An antibody against this site on a bacterial putative addiction module antidote protein has two kinds of chemistry to satisfy. Aromatic rings, prolines and leucines offer a greasy surface to bury, while nearby acids and arginines need either water or polar partners.

The target sequence: MPIMTNPFDPADYLTDEESRAEYLRLSFESGDAAEIAEGLGTVARALGMSRIATDAHLSRPALYRALARDGNPSLDTILRVIKALDLQLTVRPAQRQSEPAS

The starting antibody Fv: VH: QVQLVQSGAEVKKPGASVKVSCKASGYSLSDVFFNWMRQAPGQGLEWMGWIRLSDGKTKYADKFQGRVTFTLDTSISTAYMELSRLRSDDTAVYYCARFAYHYETLVYWGQGTLVTVSS VL: DVVMTQSPLSLPVTLGQPASISCRSSQSLVDSFGITLLHWYLQKPGQSPQLLIYKASRRFSGVPDRFSGSGSGTDFTLKISRVEAEDVGVYYCMQTITESLTFGQGTKLEIK

The predicted pose of the binder on its target:
Amino acid sequence: MPIMTNPFDPADYLTDEESRAEYLRLSFESGDAAEIAEGLGTVARALGMSRIATDAHLSRPALYRALARDGNPSLDTILRVIKALDLQLTVRPAQRQSEPAS
Amino acid sequence: QVQLVQSGAEVKKPGASVKVSCKASGYSLSDVFFNWMRQAPGQGLEWMGWIRLSDGKTKYADKFQGRVTFTLDTSISTAYMELSRLRSDDTAVYYCARFAYHYETLVYWGQGTLVTVSS
Amino acid sequence: DVVMTQSPLSLPVTLGQPASISCRSSQSLVDSFGITLLHWYLQKPGQSPQLLIYKASRRFSGVPDRFSGSGSGTDFTLKISRVEAEDVGVYYCMQTITESLTFGQGTKLEIK
């Protein structure tokens, strides 16, 4: 790369459980599989990829591949990673705005 | 929801200084930097620099190095930009905006502050 | 500094027709994690800029799906599938791959 900085890694700012959960909430709200994988990868880096791989019962290379933007992880992989992050995945109804009659 | 409210318009003479404030209100959970931009009449956006919320570290664009100072008052969630030795070509609308770590970009912008420098 | 070059600088469009805006960077905007740090903003007349697209292709909350972004590396495109009257304003690309943020020159979209 001709210009050289690493000015910003979001993982450096994910220092507590609340910030990590909020980061993932935004990733999942995107509804985009690539952004979700990327978000899980960012939080896993914040906690340590080797630790998360161990806790998710994955090799470290498998975890890196799965959580790359184009990794397309299986649902099983996602759930194992979420458990390794000490988080719980839940669902609620989508919120749709209805405009009142004026 | 996060809102940024800037101080009011200023009229200054060449050689003076101006200090613009930018106060954050609402919930501000993931902000990393306050950034400052300006926009001269009829011109594009120009980045002036940032100040990091966690420790007050600053980065200034080379063009403004030595003339601009950013400060924070974290007790009132307010950032300040002071530009000294004003020239007529400093006439612009000055914006603050917050860099949020999830989006890795500027998300919330202040309403802008017109600073006019004229004799 | 990373130089951001937009084209066209002026874009008259008929209502309901598509529009396309190009942005080129002087270096790759892909970071070491594979994230493309190119963003698009709209500044409507008399308003502050607002975020439309972040990370090349991701629509910000509340942005209509007629807006789409694409590109990687150094060449990027913002598309509006059907221009509406409220789309009038100046569009900027902007990069956050370096500590020094830079904007393109802006593209003024007008209804002709």

Every structure and every effect on binding described here came from computation, not experiment. Antibody residues are marked HC (heavy chain) or LC (light chain), and unmarked residues belong to the target. Numbering runs sequentially along each chain.

## Step 1: LC V30W

LC V30, in CDR-L1, had no steady contact with the target. Its tryptophan variant was predicted to associate about as readily as the running best, here the starting design, and was not kept. The large ring only grazed M4, probably burying too little surface to matter.

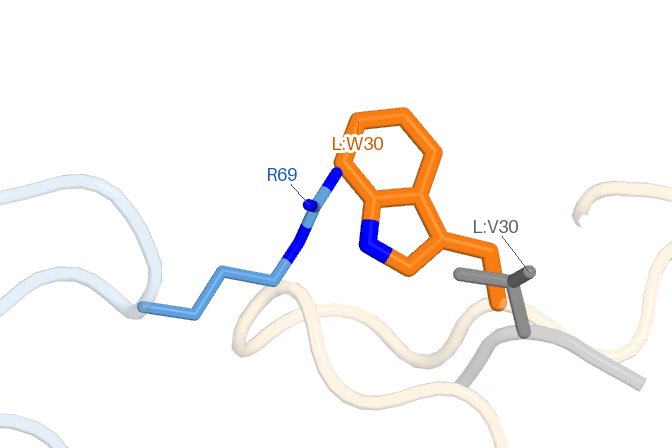
LC V30W with target R69, showing the old side chain in gray, the new one in orange and the target in blue. These views use one predicted model apiece and draw its polar contacts as dashes; the text follows the consensus of the predictions, so the two can differ.

## Step 2: HC F99M, LC F33R, LC R58Y

HC F99 in CDR-H3 lay against F8, and LC F33 in CDR-L1 against D9 and R45. LC R58 in CDR-L2 formed salt bridges with E35 and E38, close to the positive R69. With these edits, predicted binding was essentially unaffected, and none was kept.

Methionine preserved the F8 contact, the new arginine paired with E38 but approached R45, and tyrosine hydrogen-bonded to D32 and R69. Gains and costs may have cancelled.

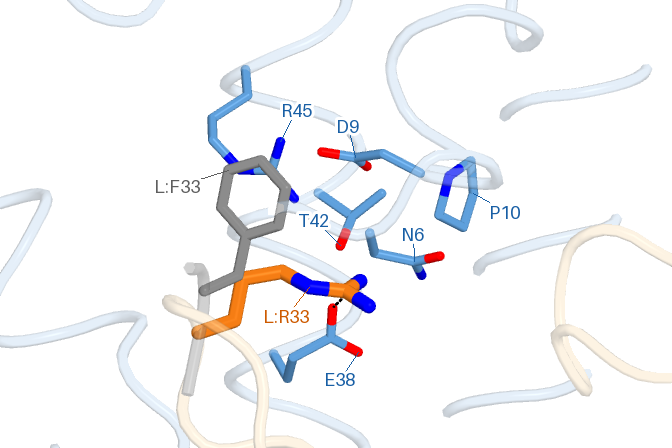
LC F33R with target D9, E38 and R45.

## Step 3: LC E99R

LC E99, in CDR-L3, rested on P7. Reversing its charge seemed to leave predicted affinity where it was, so the running best stood. Arginine also rested on P7, suggesting a contact indifferent to charge.

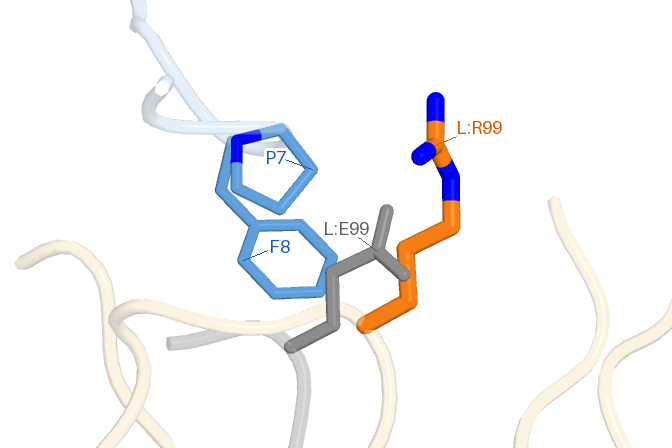
LC E99R with target P7 and F8.

## Step 4: HC R52S, HC F99R, HC Y103P

HC R52 in CDR-H2 brushed Y13, while in CDR-H3, HC F99 covered F8 and HC Y103 brushed L26. The variant was predicted to associate far less readily than the running best and was dropped.

Serine and proline made no steady contacts, arginine lay against F8, and HC H102 lost its hydrogen bonds to S27. Burying a charge or constraining the loop with proline could each be costly, but the edits were not separated.

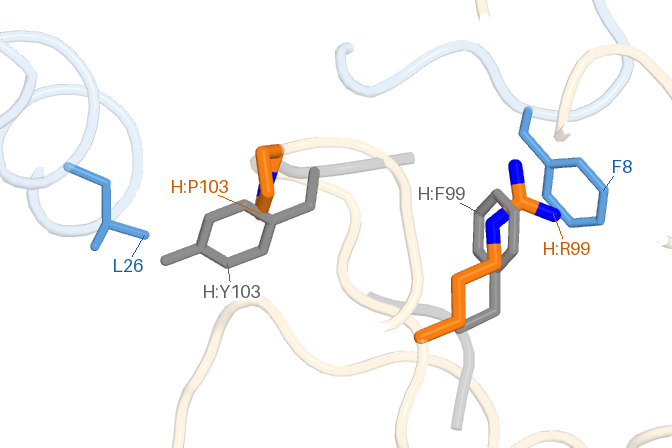
HC F99R and HC Y103P with target F8 and L26.

## Step 5: HC Y103E

HC Y103, which only skimmed L26, became glutamate. Modelled binding was about the same, and the edit was set aside. Glutamate found no steady partner, so the tyrosine's light contact probably contributed little.

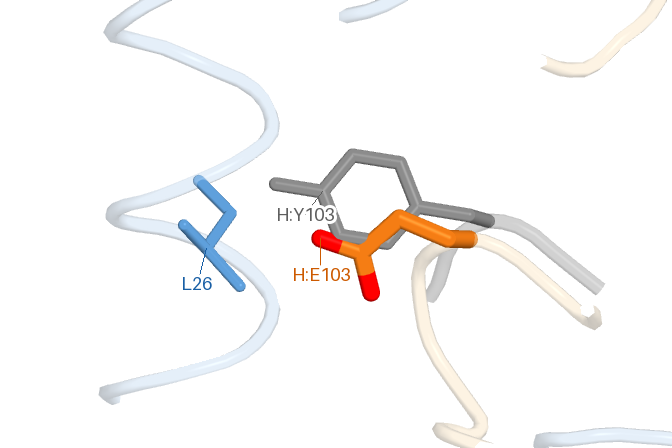
HC Y103E with target L26.

## Step 6: HC F99Y, LC Y54S, LC T98S

HC F99 sat against F8, framework residue LC Y54 hydrogen-bonded to E35, and LC T98 in CDR-L3 grazed T5 and P7. Together the edits appeared to leave computed affinity unchanged, and none went forward.

The new tyrosine still met F8, LC S98 brushed P7 and F8, and LC S54 lost the E35 bond. That bond may have been dispensable, or offset by a new one from HC E104 to N6.

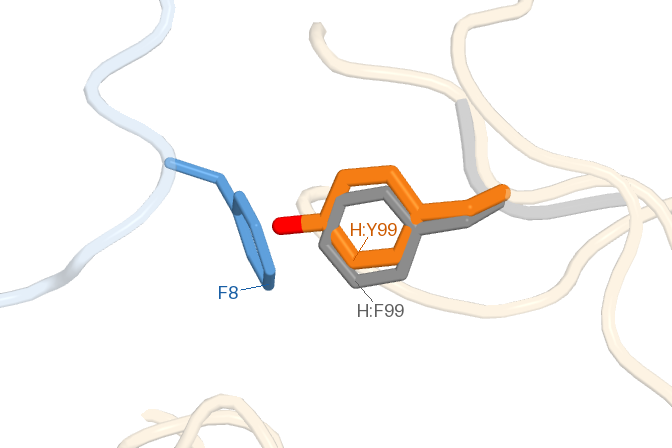
HC F99Y with target F8.

## Step 7: HC H102L

HC H102, in CDR-H3, nestled against Y23 and L26 and hydrogen-bonded to the backbone and side chain of S27. The leucine variant was predicted to associate far less readily than the running best and was discarded.

It could not be placed reliably on the target, so its contacts were unknown. Leucine lacks histidine's hydrogen-bonding ring nitrogens, making loss of the S27 bonds a plausible cause.

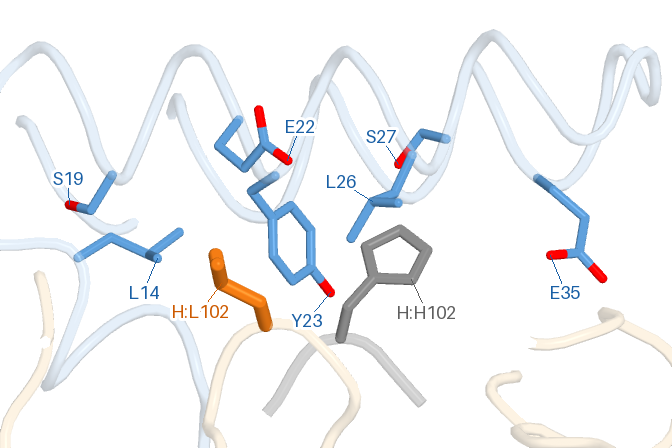
HC H102L with target Y23, L26 and S27.

## Step 8: LC I97V

LC I97, in CDR-L3, lightly touched T5 and P7. On shortening it to valine, predicted binding was unaffected, and isoleucine stayed. Valine skimmed N6 and P7, consistent with a peripheral position.

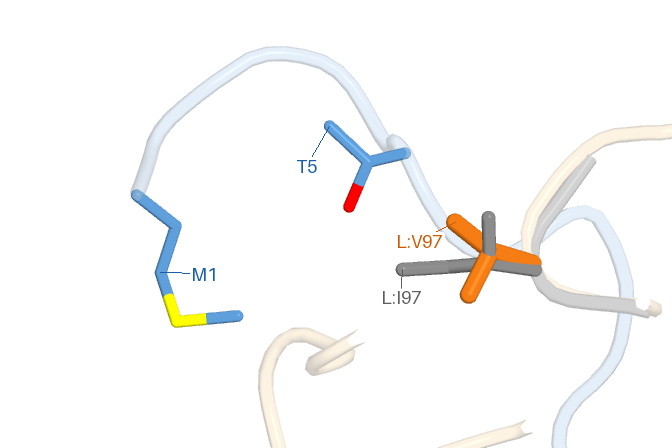
LC I97V with target M1 and T5.

## Step 9: LC E99S

LC E99, lying against P7, this time became serine. The edit seemed to leave expected affinity where it was and was not adopted. Serine had no steady contact, implying that this packing against P7 was worth little.

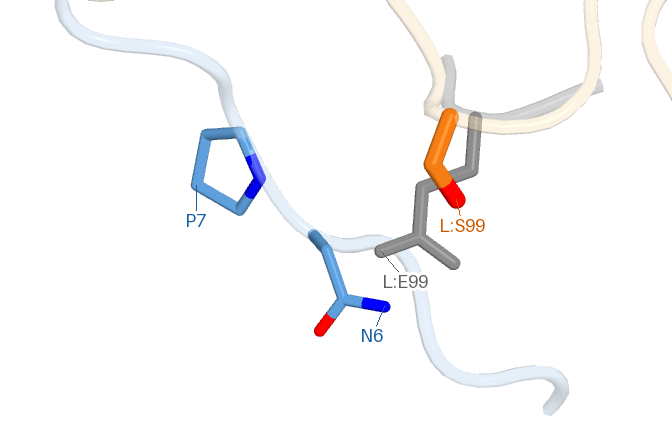
LC E99S with target N6 and P7.

## Step 10: LC R58T

LC R58 paired with E35 and E38 but sat near R69. The threonine variant was predicted to associate more readily and became the running best.

Threonine hydrogen-bonded to D32 and R69. The pose shifted, giving HC H102 a bond to the Y23 backbone, though bringing HC E104 near the similarly charged E38. Relief of repulsion from R69, with the new bonds, may have outweighed the lost salt bridges.

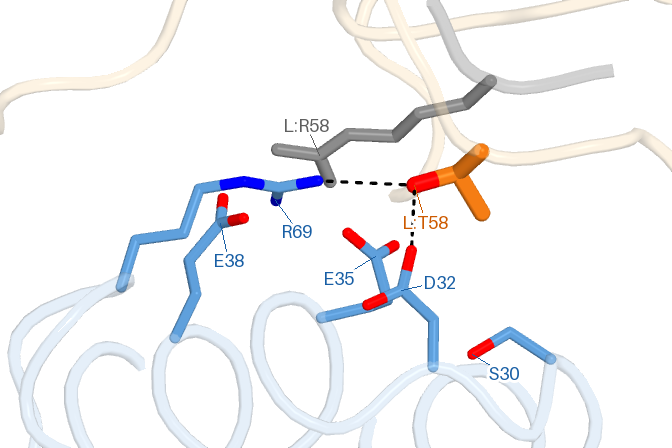
LC R58T with target D32, E35, E38 and R69.

## Step 11: HC F33I, LC F33S, LC E99R

In the new pose, HC F33 in CDR-H1 grazed F8, LC F33 lay against D9 and R45, and LC E99 grazed N6. With these edits, predicted binding suffered greatly, and all were dropped.

Isoleucine met F8 and arginine met P7, but serine scarcely reached R45. The pose moved again, and HC V32 lost its packing against F8 and Y13. Removing either aromatic ring might explain the loss; LC E99R had been neutral alone, although in the starting design.

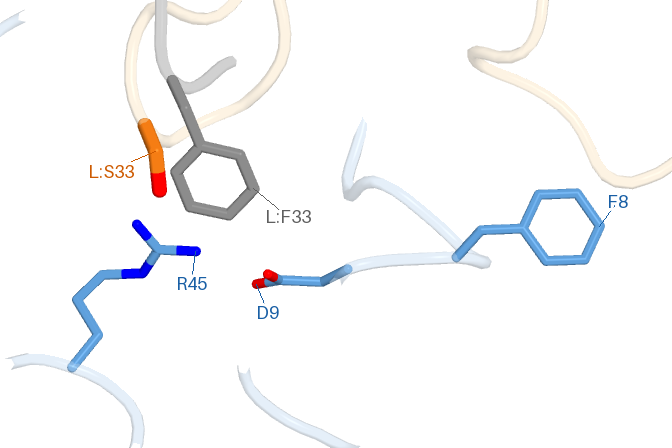
LC F33S with target F8, D9 and R45.

## Step 12: HC Y101I, LC F33Y, LC T58R

HC Y101, in CDR-H3, contacted F8, P10, Y13, L14 and Y23. LC F33 lay against D9 and R45, and LC T58 hydrogen-bonded to D32 and R69. The variant was predicted to associate more readily than the running best and replaced it.

In a shifted pose, isoleucine held F8, P10 and Y13, the new tyrosine hydrogen-bonded to R45, and the restored arginine regained E35 and E38. HC E104 and LC D31 gained hydrogen bonds to N6. A compact hydrophobic side chain and an added hydroxyl may have improved the fit, but no edit could be credited alone.

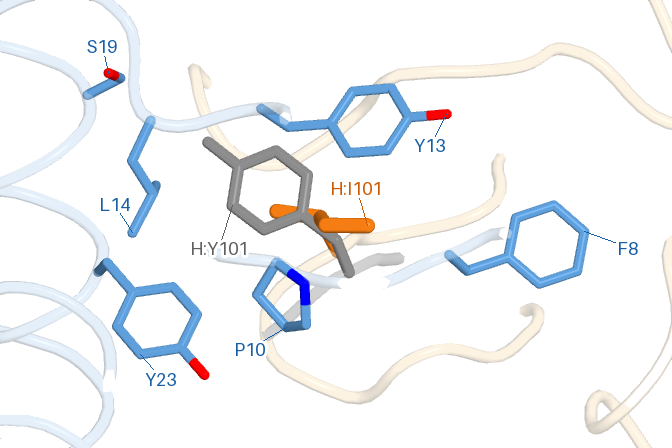
HC Y101I with target F8, P10, Y13, L14 and Y23.

## Step 13: HC S30L

HC S30, in CDR-H1, just reached E22 and L26. Leucine appeared to leave modelled affinity where it was and was not retained. It settled against S19, E22 and Y23, and the contacts did not explain why this extra packing brought no benefit.

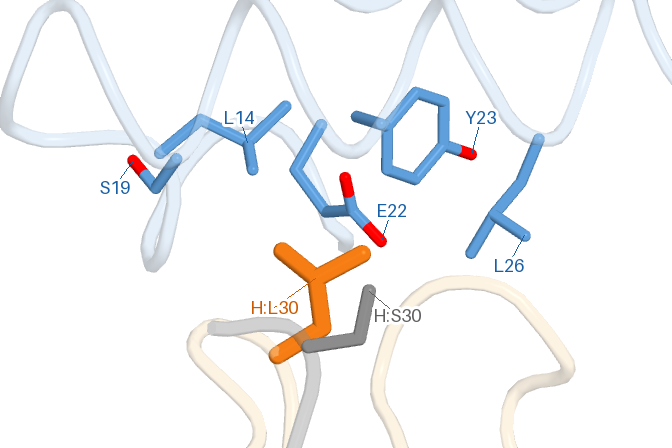
HC S30L with target S19, E22, Y23 and L26.

## Step 14: HC S28D, HC Y103V, LC Y54K

HC S28 in CDR-H1 brushed E22, HC Y103 brushed L26, and LC Y54 hydrogen-bonded to E35. The variant was predicted to associate less readily than the running best and was rejected.

Lysine formed a salt bridge with E35, but aspartate sat near the negative E22, valine made no steady contact, and HC H102 lost its S27 bonds. Repulsion or those lost bonds may have outweighed the new charge pair.

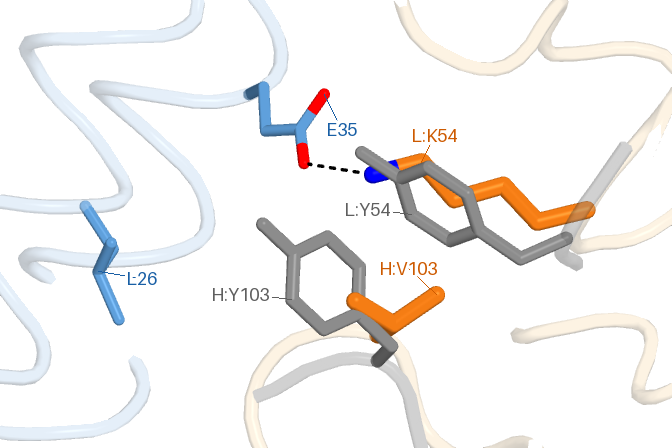
LC Y54K and HC Y103V with target L26 and E35.

## Step 15: HC H102W, LC I35N, LC R58K

HC H102 engaged Y23, L26 and S27, LC I35 in CDR-L1 leaned on E38, and LC R58 paired with E35 and E38. With these edits, computed binding suffered, and the running best stood.

Tryptophan hydrogen-bonded to the S27 side chain and Y23 backbone, but not the S27 backbone. Asparagine bonded to E38, lysine paired only with E35, and LC Y54 lost its E35 bond. The rearranged polar contacts may have fitted less well, though no single cause was isolated.

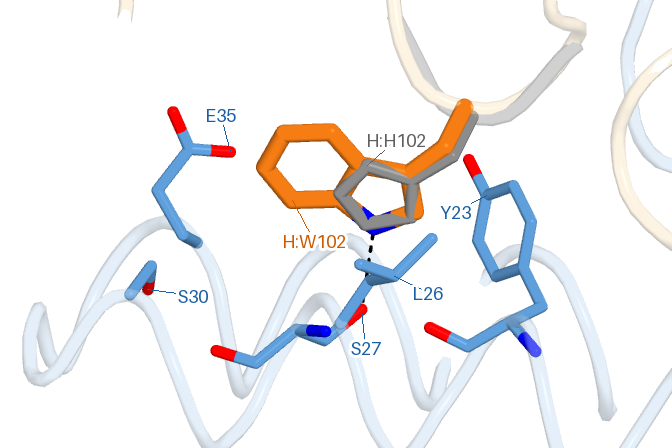
HC H102W with target Y23, L26, S27 and E35.

## The overall best

The best design came from step 12 and was predicted to bind far better than the start. Because LC R58 had been restored, it differed only by HC Y101I and LC F33Y.

Its sequence: VH: QVQLVQSGAEVKKPGASVKVSCKASGYSLSDVFFNWMRQAPGQGLEWMGWIRLSDGKTKYADKFQGRVTFTLDTSISTAYMELSRLRSDDTAVYYCARFAIHYETLVYWGQGTLVTVSS VL: DVVMTQSPLSLPVTLGQPASISCRSSQSLVDSYGITLLHWYLQKPGQSPQLLIYKASRRFSGVPDRFSGSGSGTDFTLKISRVEAEDVGVYYCMQTITESLTFGQGTKLEIK

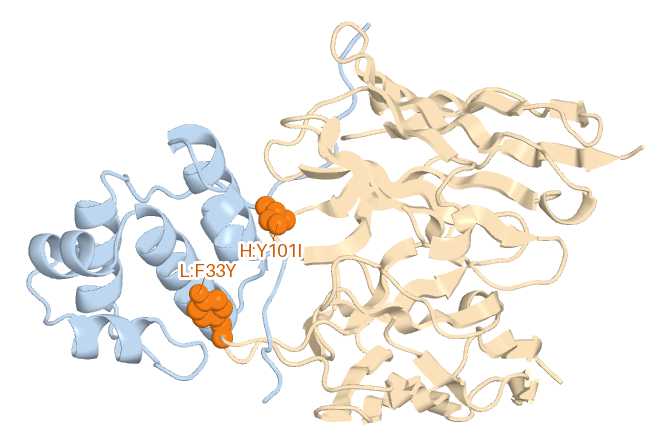
The final complex, with the target pale blue, the antibody pale orange, and the side chains from HC Y101I and LC F33Y as orange spheres.

## What this target wants

The predictions favored hydrophobic cover for F8, P10 and Y13, supplied chiefly by HC V32, HC F33, HC F99 and HC I101. Within combined edits, methionine and tyrosine were tolerated at HC 99, whereas arginine accompanied a large loss. The clearest preference was for histidine at HC 102, which both packed against Y23 and L26 and hydrogen-bonded to S27. Every variant that replaced it or broke those bonds fared worse.

On the charged side, the predictions favored an aromatic residue at LC 33, with tyrosine bonding to R45 in the best design. LC 58 could use arginine to pair with E35 and E38, or threonine to bond with D32 and R69. Threonine did better in isolation but was never tried with the final pair of edits.

The modelled losses argued, tentatively, against proline at HC 103, an acid facing E22, and removing the rings from HC F33 and LC F33 together. Single edits at LC 30, LC 97, LC 99 and HC 30 made little difference, even when they added contacts.